Student: The target is the zinc chelation protein SecC from Actinomycetes: MTTKAWPCPCGGETYATCCGELHDGVRQATTAEELMRSRYSAYVRRNANYVFRSWHPRTRPTNVDDDSPVFTRLEILDVVDGGEDDTEGIVEFRAHFMDDGMTGELHERSRFTRKAGRWVYLDALPLE

The starting minibinder has 64 residues: VPEDLVIEVPPLRVPAPGGRVTAESLRRLGERLLAFFRSRGMSEERLREMARKFREAAEELARQ

A model of the two together, with the target as the first chain:
Amino acid sequence: MTTKAWPCPCGGETYATCCGELHDGVRQATTAEELMRSRYSAYVRRNANYVFRSWHPRTRPTNVDDDSPVFTRLEILDVVDGGEDDTEGIVEFRAHFMDDGMTGELHERSRFTRKAGRWVYLDALPLE
Amino acid sequence: VPEDLVIEVPPLRVPAPGGRVTAESLRRLGERLLAFFRSRGMSEERLREMARKFREAAEELARQ
Repeated sequence: MTTKAWPCPCGGETYATCCGELHDGVRQATTAEELMRSRYSAYVRRNANYVFRSWHPRTRPTNVDDDSPVFTRLEILDVVDGGEDDTEGIVEFRAHFMDDGMTGELHERSRFTRKAGRWVYLDALPLE
Repeated sequence: VPEDLVIEVPPLRVPAPGGRVTAESLRRLGERLLAFFRSRGMSEERLREMARKFREAAEELARQ
């Protein structure tokens, strides 16, 4: 069903045609940044299955629980490689959250790599 | 708000809570974030540091 034109949580346009297509498996992320944005949206929407499926098997936890904070805004701070022809990429971001009246942020520099042709999250790098 | 209530354990930063935040709600947030970071592989040393900072902030807020 085509839904209303709700904004994508990641800051893109409409969810249904932005991260929603990735979550539904209609298409795959073509860049590391697109994958990172799709994982952020998956946390916002409590889609633990997508978070797990998009995580490299060597680094992912046994399961992904629905324990993330309530994310409210995403800022992309830097993108290194991760293009359509690359096999590795780095995305540095700040994810803001609000929970029970408290605000905070996560500032992470994340590595992404291709596994069997698909972008997946690998791990976090030191910010220094 | 005292600066020593800011919780900063990279990649996390929670500014000093405002006057409407309770110690109980701060403890609940801490528990949720610890679970979240544990599941993402944060080291036990850093998890203990985070837990300590949340506990200290909640105790300070309870004294106000």

Where do they meet?

Tutor: The binder's second strand pairs with target E105 and H107, laying L12 against target F97 and L106. On its first helix, R28 and R32 form salt bridges with target D100 and D99, F36 rests against target Y43 and the D67–P69 loop, and R40 reaches target E108. All structures and outcomes here come from prediction rather than measurement.

Student: Each round changes the best binder so far, the template. True or false: L12→H/S25→E/F36→L leaves predicted binding about equal?

Tutor: False; it is far worse. No reliable complex emerges. Two hydrophobic contacts, L12 and F36, are altered together, which may explain it.

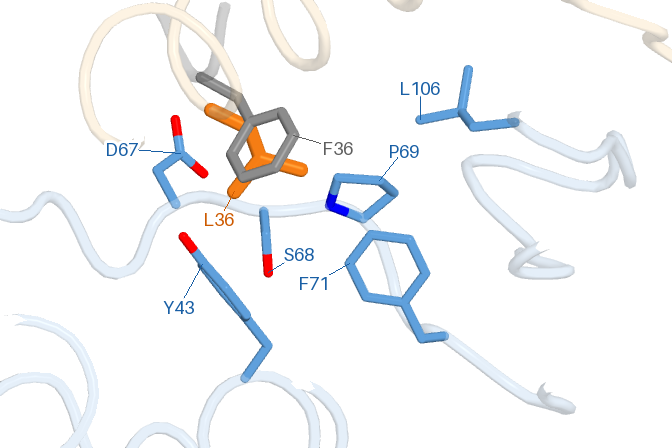
Binder F36→L near target Y43 and P69, with the old side chain gray, the new one orange and target residues blue. Each close-up shows one of several predicted models, with close polar atoms joined by dashes; the text counts only contacts that most of the models share.

Student: Would R28→L/R32→H/F37→I help or hurt?

Tutor: Hurt greatly, by prediction, leaving no dependable placement. The helix gives up both arginines that paired with target aspartates, plus the ring touching target L106.

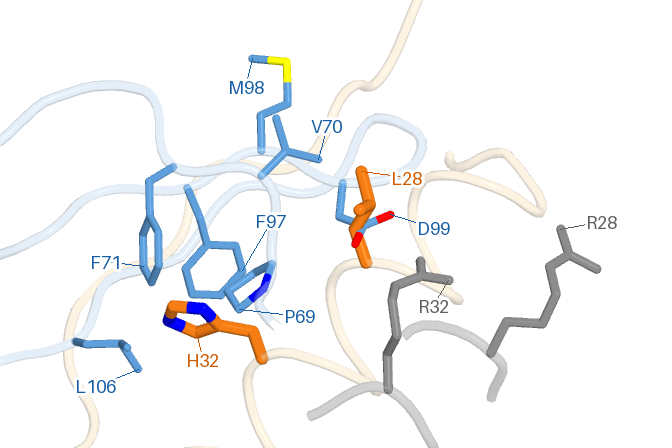
Binder R32→H/R28→L, laid onto the earlier pose, near target F97 and D99.

Student: Is L12→E/V21→L/F36→N harmful or helpful?

Tutor: Very harmful in the model, with no convincing docking. Polar groups at binder 12 and 36 probably suit those hydrophobic patches poorly.

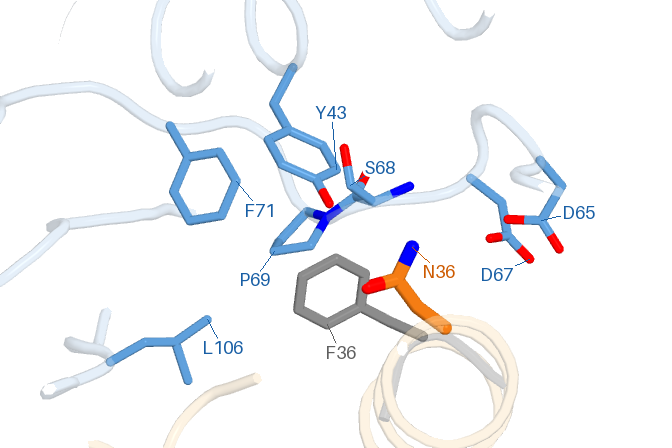
Binder F36→N near target Y43 and P69.

Student: With L26→V/R28→V/F36→I, would the binder be expected to hold more firmly?

Tutor: No, far less firmly, and its position becomes uncertain. The charge facing target D100 goes along with the F36 ring, so blame cannot be divided.

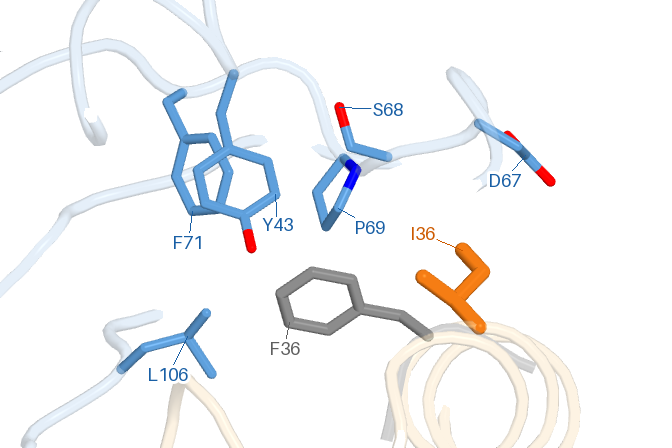
Binder F36→I near target Y43 and P69.

Student: Does L26→I make the modelled binder less sticky?

Tutor: No, about equally sticky. Either isomer lies against target M102 from the helix. The template keeps leucine.

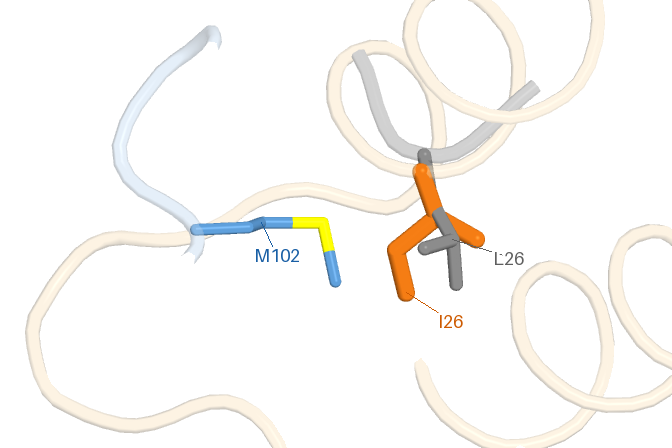
Binder L26→I beside target M102.

Student: Would A16→V count as affinity maturation?

Tutor: Yes, predicted affinity improves, and this becomes the template. Neither residue at this strand position steadily touches the target, so the effect may be indirect. Binder L33 gains target F97 and binder S39 hydrogen-bonds to target D67, while binder L26 and A35 lose contacts.

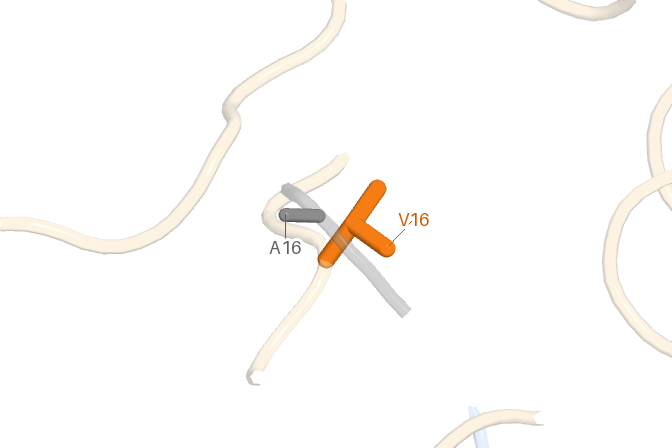
Binder A16→V, with no target residue close enough to draw.

Student: True or false: P11→I/L12→G/A23→R is predicted to bind about as well as the template?

Tutor: False; far worse. The binder shifts, losing P11's backbone bond to target H107 and L12's packing against target F97 and L106. Glycine has no side chain to fill that space. Binder position 23 stays out of contact.

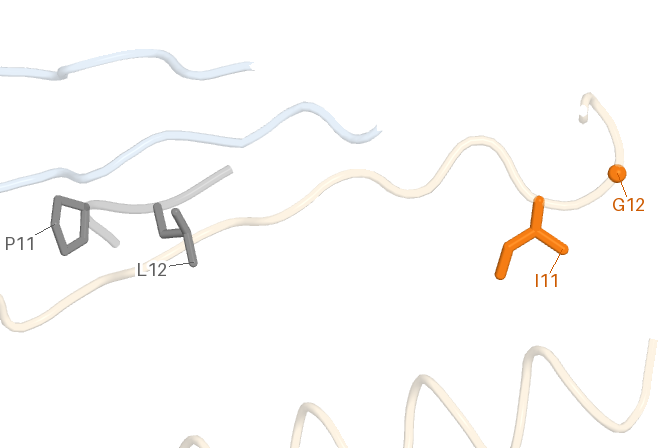
Binder P11→I/L12→G, with the old binder laid onto the new pose and no target residue close enough to draw.

Student: Would L12→G/V14→L/R32→K help or hurt?

Tutor: Hurt badly, in the prediction. L12's packing disappears, the binder moves, and backbone bonds to target E105 and H107 break. Binder K32 still pairs with target D99 but approaches the target's positive R46.

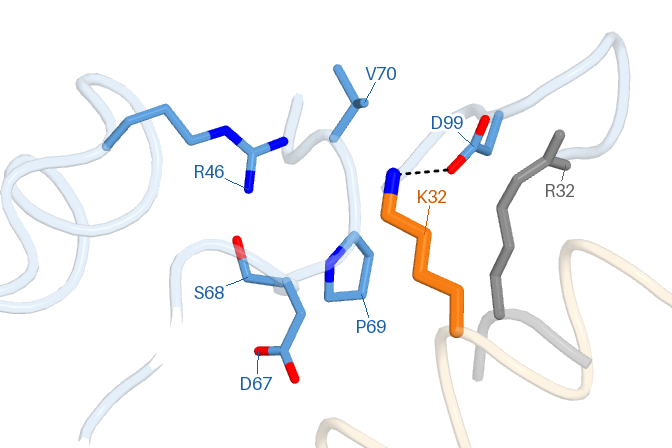
Binder R32→K near target R46, D67 and D99.

Student: Is L5→I/R32→K/M42→E harmful or helpful?

Tutor: Neither; it is computed as roughly neutral, so the template stays. Lysine preserves the salt bridge to target D99, and binder positions 5 and 42 make no lasting contact.

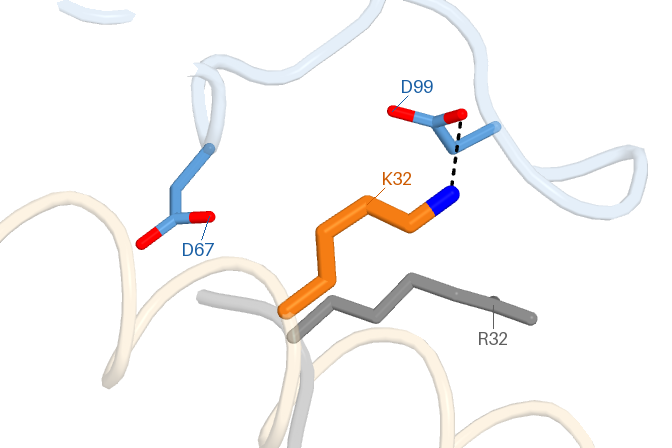
Binder R32→K near target D67 and D99.

Student: Would R13→N/A35→K/F36→K give a firmer predicted hold?

Tutor: No, a much weaker one, with no trustworthy arrangement. One plausible cause is putting a charge where the F36 ring met target Y43 and P69.

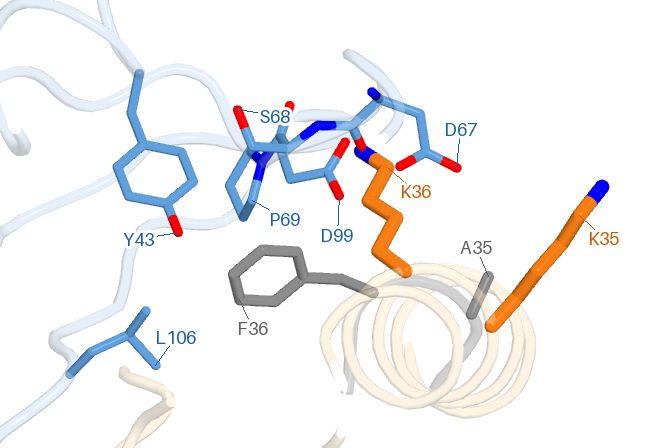
Binder F36→K/A35→K near target Y43, D67 and P69.

Student: With P15→E/G18→V/R32→K, is the binder predicted to be less sticky?

Tutor: No, stickier, and all three enter the template. Binder P15 only grazed the target, whereas E15 forms a backbone hydrogen bond with target T103. Proline lacks an amide hydrogen, so replacing it may extend the strand pairing, though no change is isolated here. Binder V16 and P17 now reach target M102, V18 makes no steady contact, and K32 keeps the salt bridge.

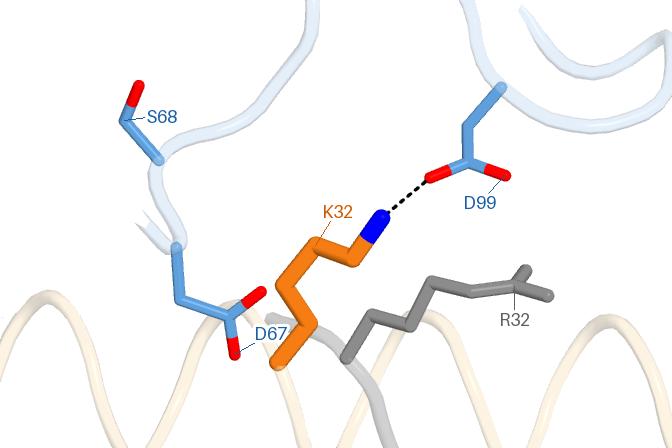
Binder R32→K near target D67, S68 and D99.

Student: Would P17→N/L33→Y/F36→I mature affinity?

Tutor: No, predicted affinity erodes sharply. Binder Y33 gains a hydrogen bond to target D99, but N17 lets go of target M102, and I36 keeps none of the ring's contacts.

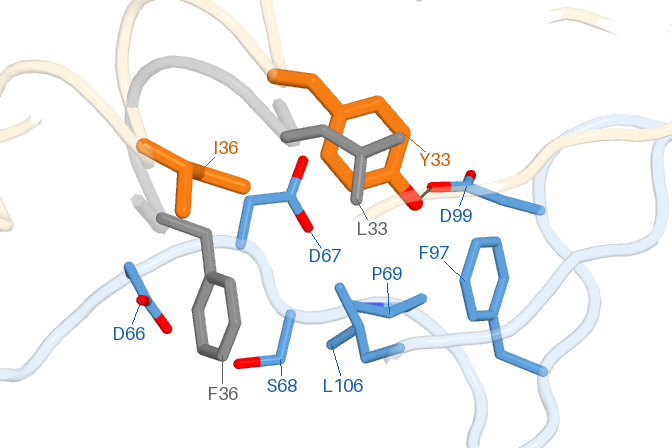
Binder L33→Y/F36→I near target P69, F97 and D99.

Student: True or false: A23→V leaves predicted binding about equal?

Tutor: True. Neither side chain at this helix position engages the target, and the template keeps alanine.

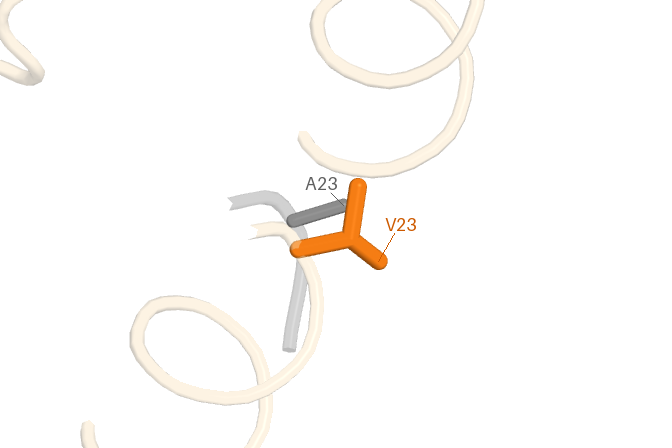
Binder A23→V, with no target residue close enough to draw.

Student: Would P17→L/F36→V/R40→V help or hurt?

Tutor: Hurt severely; no reliable complex is predicted. Besides the F36 ring, the binder loses R40, which lay against target W55, hydrogen-bonded to Y43 and Y121, and paired with E108. Valine's side chain cannot supply those polar bonds.

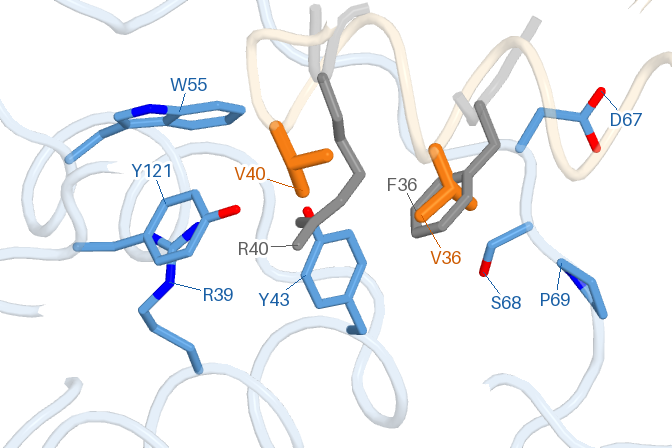
Binder R40→V/F36→V near target Y43, W55 and Y121.

Student: Is V14→N/P17→S/K32→D harmful or helpful?

Tutor: Very harmful by prediction, with the placement unresolved. Binder V14 and P17, which touched target F97 and M102 respectively, turn polar, and aspartate probably repels target D99.

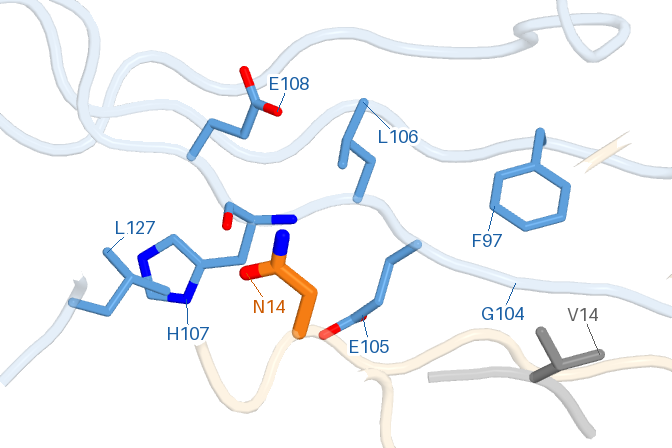
Binder V14→N, laid onto the earlier pose, near target F97 and L106.

Student: Would F36→V tighten the modelled grip?

Tutor: No, it loosens it. Valine merely brushes target S68 and misses Y43 and P69, while binder R40 loses its bond to target Y43. This lone change suggests that the ring's reach matters.

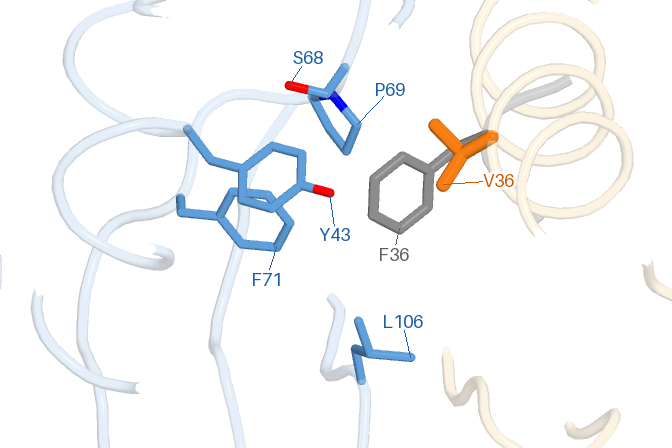
Binder F36→V near target Y43, S68 and P69.

Student: Does V16→F make the binder less sticky?

Tutor: Yes, in the prediction. Phenylalanine still touches target M102, but binder P17 loses target G101 and M102, perhaps because the larger ring crowds it away.

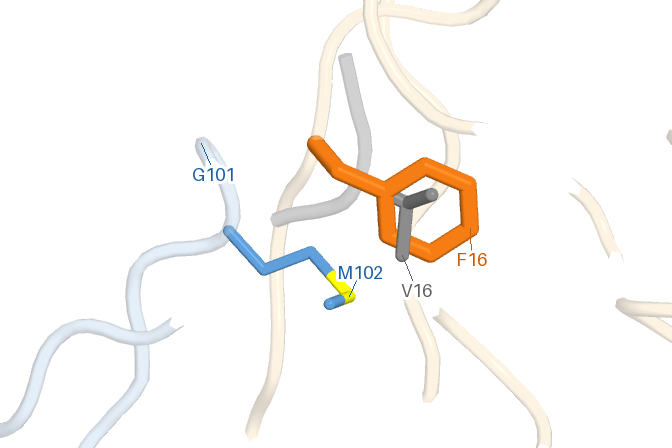
Binder V16→F near target G101 and M102.

Student: Would V1→Q/E15→R/L34→I be affinity-maturing?

Tutor: Yes, computed affinity rises, and the template takes all three. Binder R15 keeps the backbone bond to target T103 despite the reversed charge, and binder positions 1 and 34 have no steady contact. The contacts do not explain the gain.

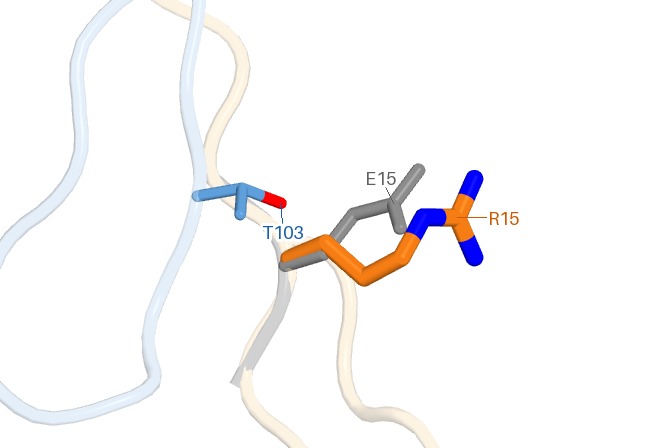
Binder E15→R beside target T103.

Student: True or false: L12→R/S25→T/F36→Y leaves predicted binding about equal?

Tutor: False; it is far worse. Binder R12 leaves target F97 and L106 for a salt bridge with E108, and the strand slips, with binder R13 pairing to target H107 instead of E105. Binder T25 loses serine's hydrogen bond to target D100. Y36 retains most of the ring's packing, so the slip seems the likelier cause.

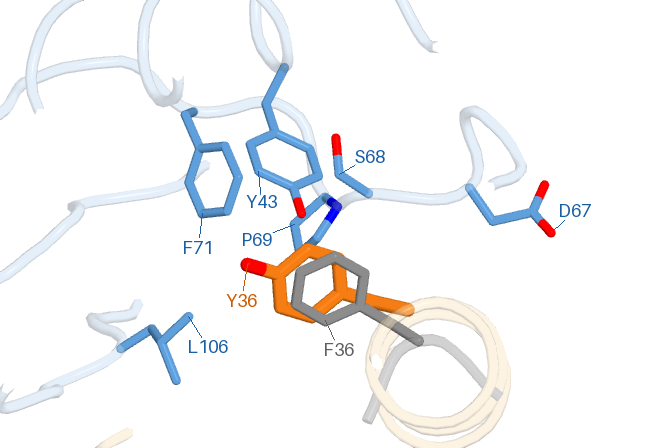
Binder F36→Y near target Y43, P69 and F71.

Student: Which design comes out best?

Tutor: The one carrying V1→Q/P15→R/A16→V/G18→V/R32→K/L34→I, predicted to bind far better than the start, with a confidently modelled interface: QPEDLVIEVPPLRVRVPVGRVTAESLRRLGEKLIAFFRSRGMSEERLREMARKFREAAEELARQ

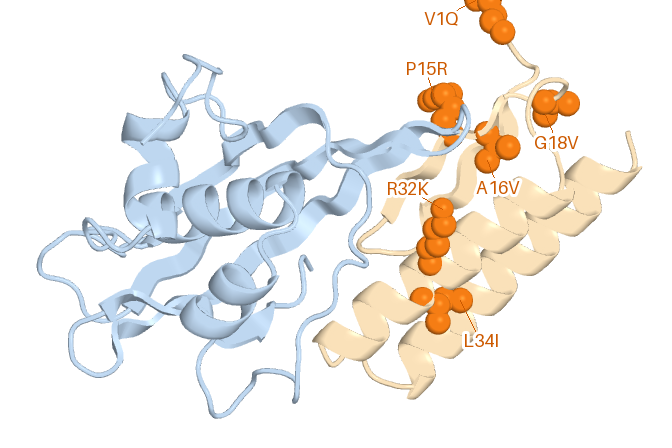
The final complex, with the target pale blue, the binder pale orange and side chains that differ from the start as orange spheres.

Student: What does this target want from a binder?

Tutor: The predictions favor a binder backbone that pairs at 11, 13 and 15 with target H107, E105 and T103, which argues against proline at 15. They favor hydrophobic L12 and V14 against target F97, and compact V16 and P17 over target M102. On the binder's helix, they favor phenylalanine at 36, either lysine or arginine at 32 facing target D99, and R40 reaching target E108.

They disfavor shrinking binder 36 to valine or enlarging 16 to phenylalanine. Glycine or polar residues at 12, and removal of the positive charge at 32 or 40, also look worth avoiding, though that evidence comes only from combined changes.